User: Which surface of the target does this minibinder cover? The target is a bacterial methylated-DNA--[protein]-cysteine S-methyltransferase.

Target sequence: MHISCAVSQTSSLGLVLVAATDRGVCFVALHDDPDRLCLELHDRFPGAVLHEAGPEFSATVARVVACINDSGQPFELPLYLLGTPFQQQVWQALREIPCGTTATYRDIAVRIGKPEAVRAVGTACGANPIAIIVPCHRVVRSDGGLGGFCWGLERKRLLLEREATAVNGA

Starting binder: MRRRRRRRRRRLRRRLRRKYDFFEEFMKIFRKQVAESGDPELERKYEGRFPRYERRIEREIRELEAL

Predicted structure:
């Protein structure tokens, strides 16, 4: 598998790694250190052949960074979501959560027709390869707790706060 | 038992070598990206960090190969 990748700075969420195939964006990860971003990419795509950005991919990176810096913006470029059928069901349901709102893990389980699978939904959210664009940060616990976020709960809290403020101010 | 341990060790070495090659390629891309940015703040931020990452991984490979 051939993957183009680039690292960029975000306005408030640290560094972002953007990776894509010829079919679309396949990985978006956030961290303060580039070696940790590399570890995450390797863990997800260990057999990948890496390429630097060409002009088309550089435009894609810029669009992803814009979305990360303002996560209420729609992202219209193709996604290449690699995962099990269950993971893909969960990730598709995540994409339907409107900016400025949240869903619980139980809400997602019910929506995909598997109300007993709440814990498995949580695991699938943690396996989300495309941070923010597939909005796993919008899934929270029924008791009001944040739950998890692969890229850190402080980033999750900031994203939710920004999205709530943006909707109210728009 | 000895045969199984030798197979496990060889498999682990291959995995670690592939991981090192992947890190080398990723860091080449990132280093080139930083250099081409023309951003002196970005260059200063990462100037001394690349050799540390590479040395850590090389050390891990050497330790594994000594087994």
């Amino acid at each position: 598998m051939h993957i183009s990748c680039a690292v960029s700075q975000t306005s408030s969420l640290g560094l972002v790694l953007v990776a894509a195939t010829d079919r679309g964006v396949c990985f978006v990860a956030l961290h303060d250190d580039p070696d940790r971003l590399c570890l995450e990419l390797h863990d997800r795509f260990p057999g990948a052949v890496l390429h630097e950005a060409g002009p088309e991919f550089s435009a894609t990176v810029a669009r992803v960074v814009a979305c990360i810096n303002d996560s209420g913006q729609p992202f219209e470029l193709p996604l290449y979501l690699l995962g099990t059928p269950f993971q893909q069901q969960v990730w598709q349901a995540l994409r339907e959560i409107p900016c400025g709102t949240t869903a619980t893990y139980r809400d997602i389980a019910v929506r995909i027709g598997k109300p007993e699978a709440v814990r498995a939904v949580g695991t699938a959210c943690g396996a989300n390869p495309i941070a923010i664009i597939v909005p796993c940060h919008r899934v929270v616990r029924s008791d009001g707790g944040l739950g998890g976020f692969c890229w850190g709960l402080e980033r999750k809290r900031l994203l939710l706060e920004r999205e709530a403020t943006a909707v109210n101010g728009a | 038992m000895r045969r199984r341990r030798r197979r496990r060790r060889r498999r682990l070495r291959r995995r670690l070598r592939r991981k090192y090659d992947f890190f080398e390629e990723f860091m080449k891309i990132f280093r080139k990206q930083v250099a081409e940015s023309g951003d002196p703040e970005l260059e200063r931020k990462y100037e001394g960090r690349f050799p540390r990452y590479e040395r850590r991984i090389e050390r891990e490979i050497r330790e594994l190969e000594a087994l």

Expert: It covers a patch formed by a helix, neighbouring strands and their loops. The target's Val7, Leu17, Pro34, Cys38 and Leu50 form a nonpolar centre, bordered by Asp33, Asp35, His42 and Glu52. The binder's first helix lays Phe22, Phe26 and Phe30 across it, while its second helix meets the Pro34 side. Every structure and binding outcome here is computed, not measured. Each step changes the incumbent, the best design so far.

User: What happens with Phe22→Ile, Phe23→Met, Glu25→Phe and Gln33→Glu in the binder?

Expert: They are predicted to weaken binding greatly. Phe22 touches the target's Cys38, Leu41, His42 and Leu50, whereas the shorter Ile keeps only His42. Glu33 loses the hydrogen bond to the target's Val7 backbone. Met23 and Phe25 gain contacts, but apparently too little to compensate. The starting design stays.

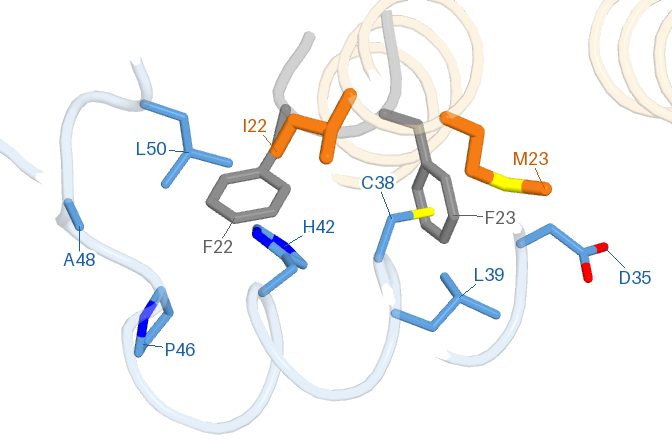
Phe22→Ile and Phe23→Met near the target's Cys38, Leu39, His42 and Leu50, with old side chains gray, new ones orange and target residues blue. Dashes in these pictures mark polar contacts in a single prediction; the discussion ignores those that don't recur across predictions.

User: How about Gln33→Thr and Tyr53→Thr?

Expert: Predicted binding is essentially unchanged, so neither is kept. Thr33 preserves the hydrogen bond to the target's Val7 backbone, and Thr53 hydrogen-bonds to the target's Asp35, which Tyr only touches. The binder's Phe26 and Ile29 lose some packing, perhaps cancelling any gain.

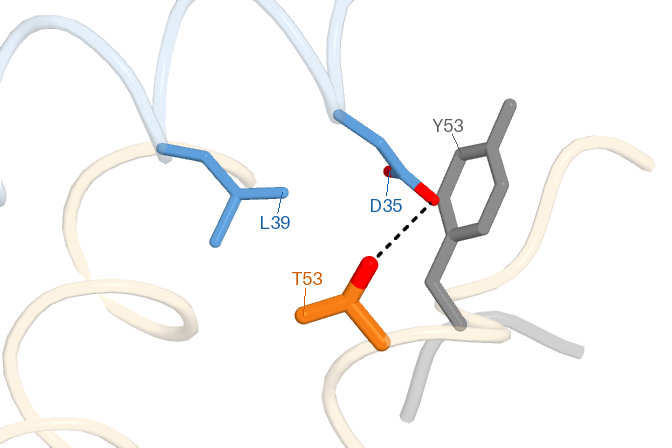
Tyr53→Thr beside the target's Asp35 and Leu39, with the old binder laid onto the new pose.

User: And Lys19→Arg, Phe22→Leu, Phe26→Tyr and Phe30→Tyr?

Expert: This set is predicted to weaken binding severely. It alters the phenylalanines covering the nonpolar centre all at once, along with a lysine against the target's His42. No reliable pose emerges, so contacts cannot identify a culprit.

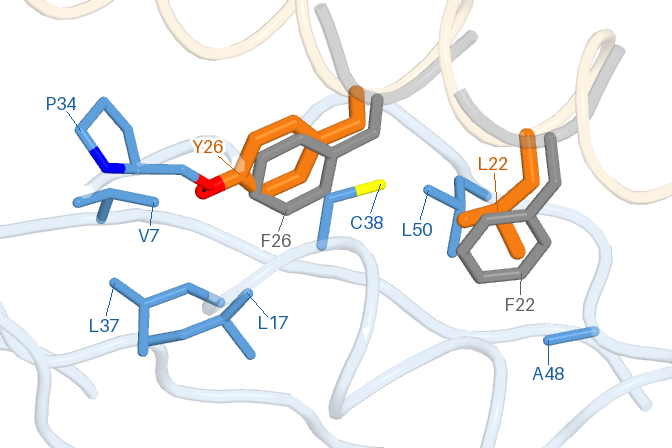
Phe26→Tyr and Phe22→Leu with the target's Val7, Leu17, Pro34, Cys38 and Leu50.

User: What about Phe22→Met, Phe26→Tyr, Tyr46→Trp and Tyr53→Thr?

Expert: Together they are predicted to strengthen binding, and this design becomes the incumbent. Flexible Met22 retains the phenylalanine's partners and adds the target's Ala48. Tyr26 gives up some packing but hydrogen-bonds to the target's Pro34 backbone, a plausible way to satisfy a hydroxyl in nonpolar surroundings. Trp46 and Thr53 hydrogen-bond to the target's Gln9 and Asp35, respectively. No single change can claim the gain.

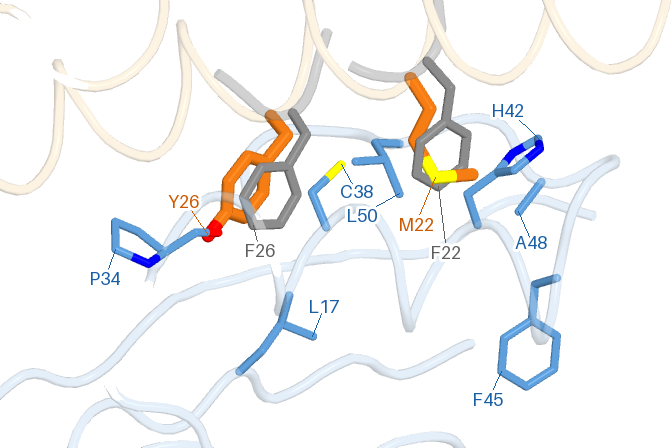
Phe26→Tyr and Phe22→Met among the target's Leu17, Pro34, Cys38, His42 and Ala48.

User: Next come Met22→Phe, Tyr26→Phe, Phe30→Leu and Arg49→Lys. What do they do?

Expert: They are predicted to weaken binding. On the target, Phe22 misses Ala48, Phe26 cannot hydrogen-bond to Pro34, and Leu30 no longer reaches that proline. Lys49 keeps the salt bridge to the target's Asp33 but drops Asp35, which arginine's broader charged group also engages.

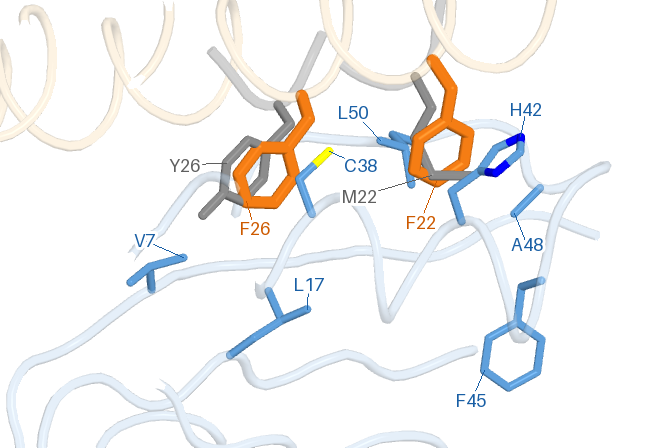
Tyr26→Phe and Met22→Phe near the target's Val7, Leu17, Cys38, Ala48 and Leu50.

User: How do Leu42→Phe and Trp46→Tyr fare?

Expert: The pair is predicted to weaken binding. In the second helix, Phe42 touches the target's Gln9 just as Leu does, while Tyr46 loses tryptophan's hydrogen bond and packing there. The binder's Arg49 also loses its salt bridge to the target's Asp35, so the cost may be shared.

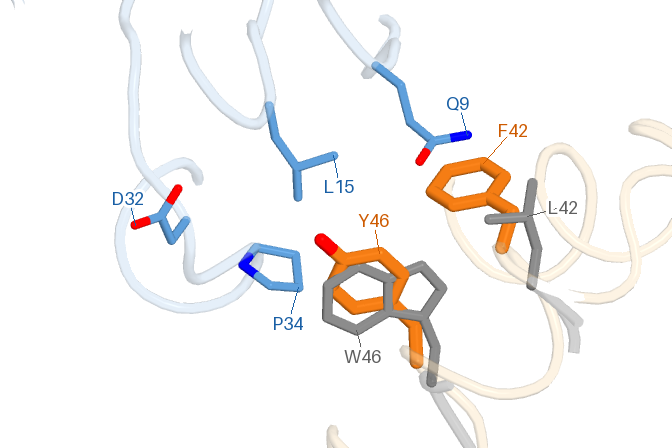
Trp46→Tyr and Leu42→Phe beside the target's Gln9, Leu15, Asp32 and Pro34.

User: Suppose the changes are Arg15→Leu, Lys19→Glu, Phe23→Tyr and Gln33→Glu?

Expert: Binding is predicted to weaken sharply, and the binder finds no dependable placement. The original residues touch the target's Pro46, His42, Cys38 and Val7, respectively. Added negative charge may suit this acid-bordered patch poorly, though no contacts are available to support that.

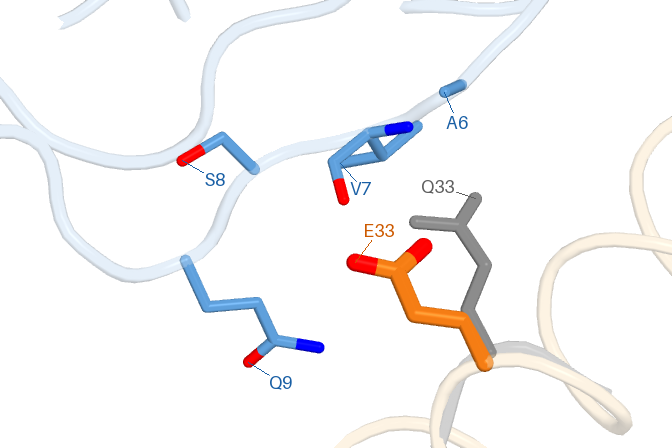
Gln33→Glu near the target's Ala6, Val7, Ser8 and Gln9, with the variant laid onto the earlier design's pose.

User: What follows from Arg15→Ile and Phe30→Pro?

Expert: These are predicted to weaken binding drastically, leaving the pose uncertain. The binder gives up the arginine beside the target's Pro46 and the ring covering its Val7 and Pro34. Proline lacks a backbone NH and may also distort the first helix.

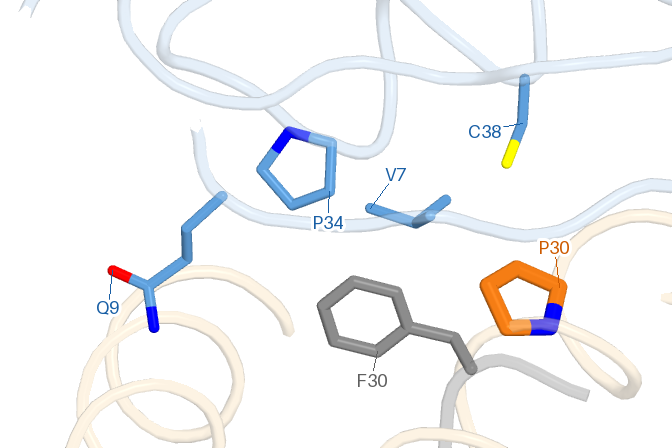
Phe30→Pro with the target's Val7, Gln9, Pro34 and Cys38.

User: And Arg18→Asn with Gln33→Leu?

Expert: This pair is predicted to strengthen binding, and both changes join the incumbent. Asn18, like Arg, only grazes the target's His42, Pro46 and Gly47. Leu33 trades a backbone hydrogen bond for nonpolar contact with the target's Val7. Elsewhere, the binder's Arg15, Asp39 and Lys45 gain hydrogen bonds to the target's His42, Gln9 and Asp32, respectively, while Trp46 leaves the target's Gln9 and Leu15. The benefit may therefore be partly indirect.

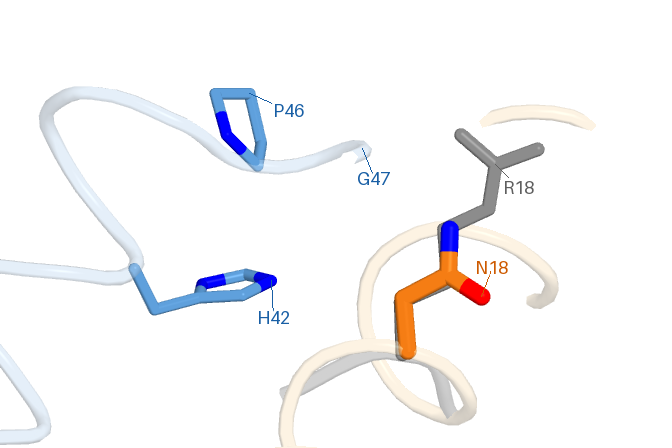
Arg18→Asn beside the target's His42, Pro46 and Gly47.

User: What do Lys28→Pro and Phe50→Leu do?

Expert: They are predicted to weaken binding greatly. Position 28 has no lasting target contact either way, but proline could bend the first helix. Leu50 in the binder loses phenylalanine's contact with the target's Pro34 and Asp35. The pose shifts, and the binder's Arg15 and Lys19 lose their hydrogen bonds to the target's His42.

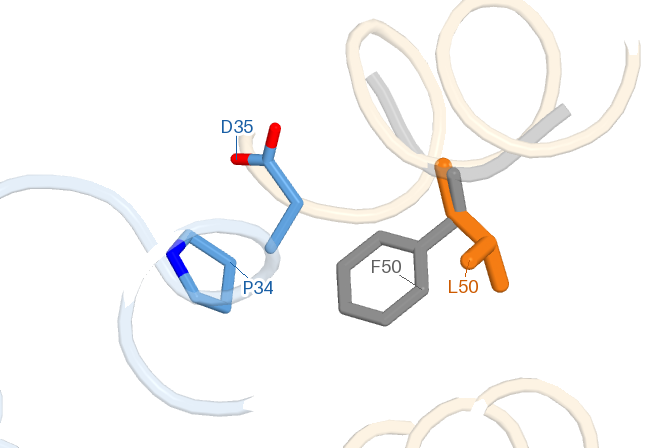
Phe50→Leu near the target's Pro34 and Asp35.

User: How about Asp21→Arg and Leu33→Thr?

Expert: The combination is predicted to weaken binding. Neither residue at position 21 steadily touches the target. Thr33 only brushes the target's Val7, suggesting it covers that spot less well than Leu. The hydrogen bonds from the binder's Asp39 and Lys45 also disappear.

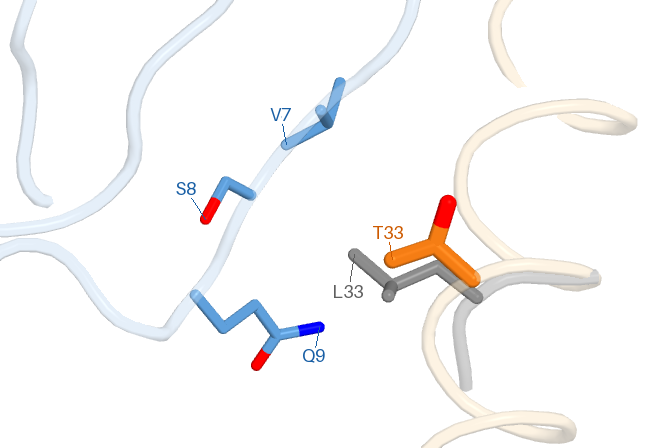
Leu33→Thr beside the target's Val7, Ser8 and Gln9.

User: What is the outcome of Glu25→Gln and Phe30→Leu?

Expert: Binding is predicted to weaken substantially. Gln25 still touches the target's Leu50, and Leu30 its Val7 and Pro34, so the direct contacts explain little. Elsewhere, the binder's Tyr26 loses the target's Cys5, and its Asp39 and Leu42 lose the target's Gln9.

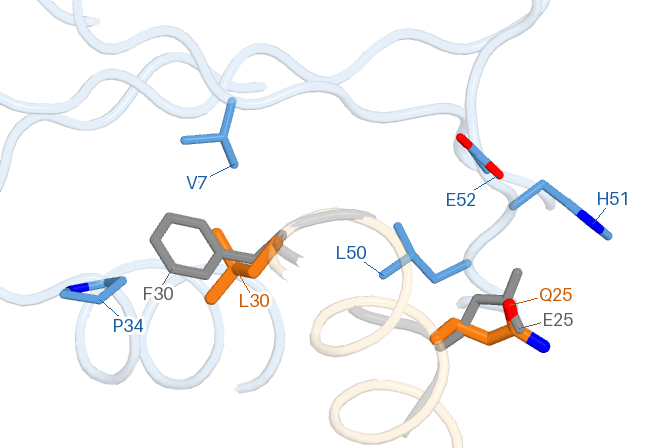
Phe30→Leu and Glu25→Gln with the target's Val7, Pro34, Leu50 and Glu52.

User: And Asn18→Glu with Thr53→Tyr?

Expert: They are predicted to weaken binding by a wide margin. Glu18 makes no steady contact. Bulkier Tyr53 keeps a hydrogen bond with the target's Asp35, now involving backbone, and reaches its Cys38 and His42. The binder shifts, losing the hydrogen bonds at Arg15 and Lys19. The starting design accommodates Tyr53, so size alone is an incomplete explanation.

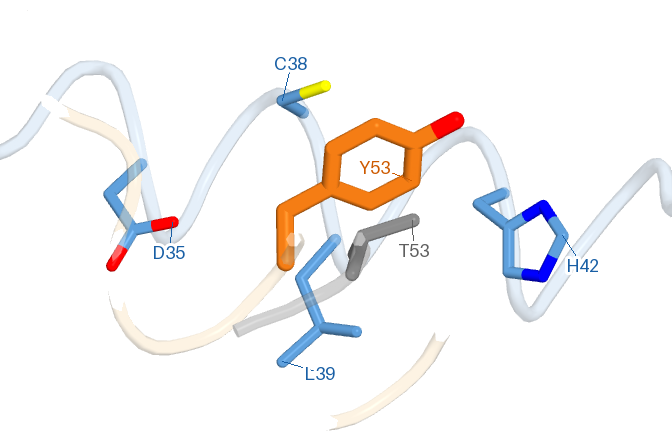
Thr53→Tyr near the target's Asp35, Cys38, Leu39 and His42, with the old binder laid onto the new pose.

User: What about Arg15→Gln, Lys19→Tyr, Ile29→Leu and Lys32→Glu?

Expert: This group is predicted to weaken binding severely, with no trustworthy pose. It replaces the residues bonded to the target's His42 and the isoleucine against its Leu50. Lys32 forms a salt bridge with the target's Glu52, so a glutamate there plausibly turns attraction into repulsion.

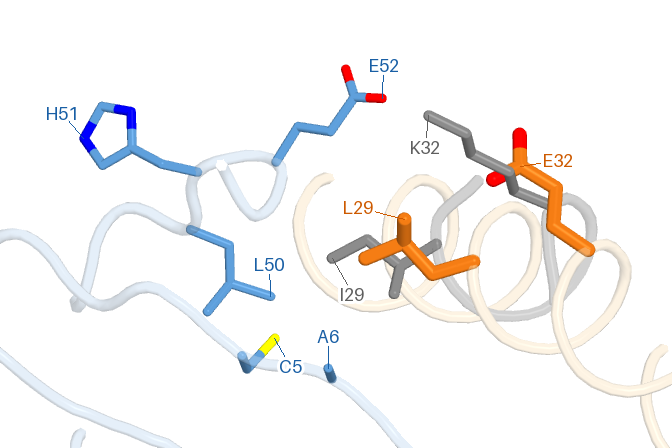
Ile29→Leu and Lys32→Glu beside the target's Cys5, Leu50, His51 and Glu52.

User: How does Tyr26→Phe fare alongside Phe30→Leu?

Expert: The two are predicted to weaken binding greatly. Phe26 stays in the nonpolar centre but lacks the hydroxyl that bonds to the target's Pro34 backbone. Leu30 keeps its partners, while the binder's Lys45 loses its links to the target's Asp32 and Asp33.

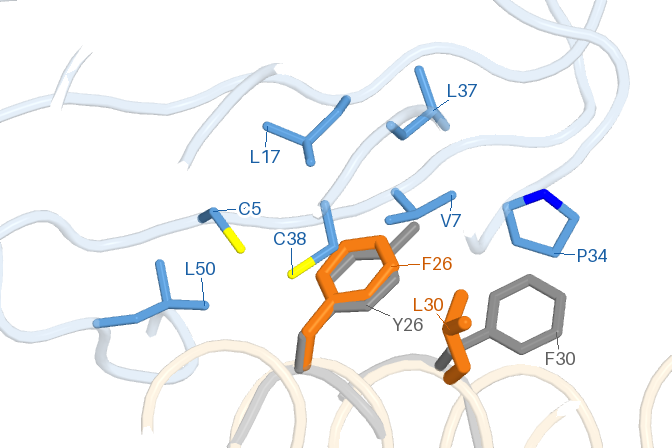
Tyr26→Phe and Phe30→Leu among the target's Cys5, Val7, Leu17, Pro34 and Cys38.

User: And Phe30→Leu with Leu42→Val?

Expert: Here too, binding is predicted to weaken greatly. The shorter Val42 keeps the target's Gln9 but loses its Leu15. Leu30 still touches the target's Val7 and Pro34, yet every design carrying it falls behind. An aromatic ring probably fills that space better, although this change never appears alone.

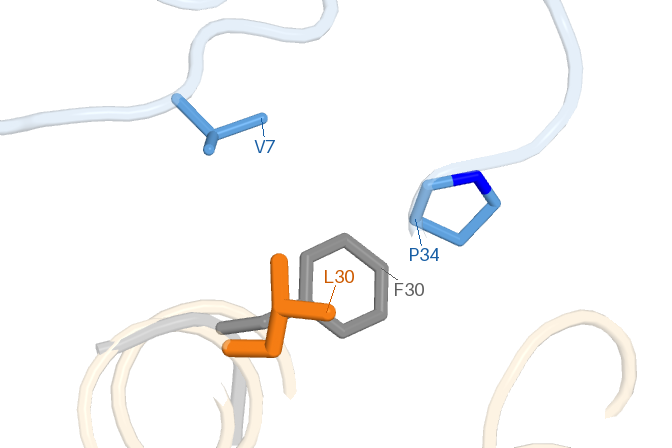
Phe30→Leu beside the target's Val7 and Pro34.

User: What happens with Asn18→His, Glu25→Trp, Leu33→Val and Asp39→Met?

Expert: They are predicted to weaken binding drastically, and no convincing pose remains. Met39, in the binder's loop, removes the carboxylate available to bond with the target's Gln9. Trp25 might crowd the target's Leu50, and Val33 might fall short of its Val7, but both are guesses.

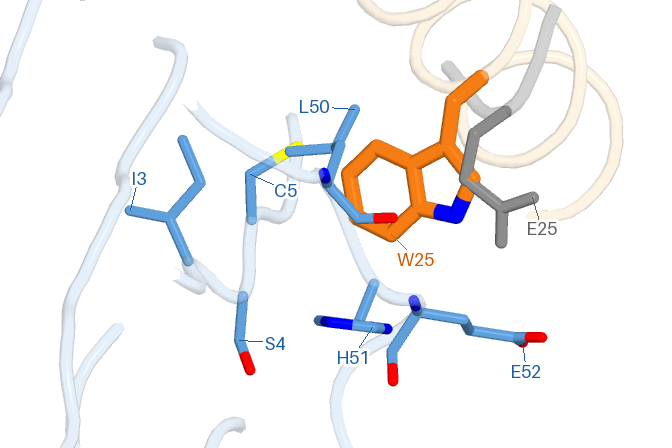
Glu25→Trp near the target's Cys5, Leu50, His51 and Glu52, with the variant laid onto the earlier design's pose.

User: How about Phe23→Val and Phe50→Tyr?

Expert: This pair is predicted to weaken binding heavily. The smaller Val23 keeps the target's Cys38 but loses its Asp35. Tyr50 makes no stable contact where Phe meets the target's Pro34 and Asp35, perhaps because the hydroxyl fits poorly there.

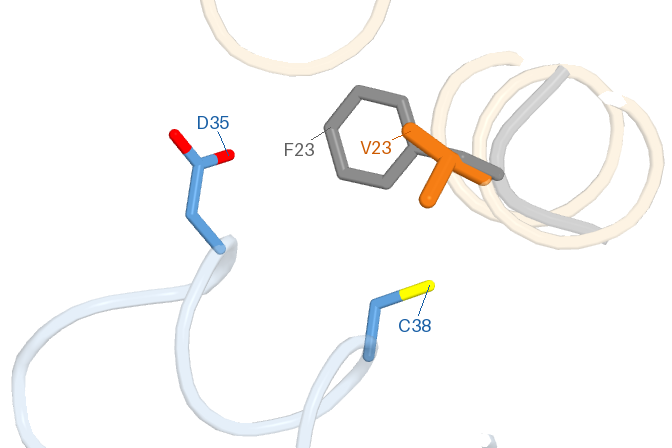
Phe23→Val beside the target's Asp35 and Cys38.

User: Which design is best overall?

Expert: It is the incumbent carrying Arg18→Asn, Phe22→Met, Phe26→Tyr, Gln33→Leu, Tyr46→Trp and Tyr53→Thr. It is predicted to bind far more strongly than the start, with a confidently modelled interface.

Final binder: MRRRRRRRRRRLRRRLRNKYDMFEEYMKIFRKLVAESGDPELERKWEGRFPRTERRIEREIRELEAL

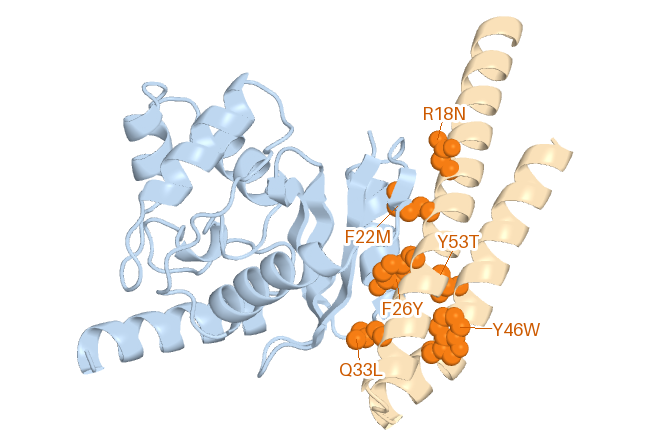
The whole final complex, with the target pale blue, the binder pale orange and side chains that differ from the start as orange spheres.

User: So what does this target want from a binder?

Expert: The predictions favor a first helix that fills the nonpolar centre. That means flexible Met22 by the target's Leu41 and Ala48, Phe23 against its Cys38, Tyr26 bonded to its Pro34 backbone, and Phe30 and Leu33 over its Val7. In the second helix, they favor nonpolar Leu42 by the target's Leu15 and Phe50 by its Pro34. Trp46 is retained but ends with no steady contact.

Around the rim, they favor complementary polar groups: Arg15 and Lys19 at the target's His42, Lys32 at its Glu52, Asp39 at its Gln9, and Lys45, Arg49 and Thr53 along its Asp32, Asp33 and Asp35.

They disfavor prolines within the first helix, smaller side chains at binder positions 23 and 30, branched aliphatic ones at 22, replacement of Phe50, and glutamate at 18, 19, 32 or 33. Because changes always come in groups, each of these preferences remains an inference.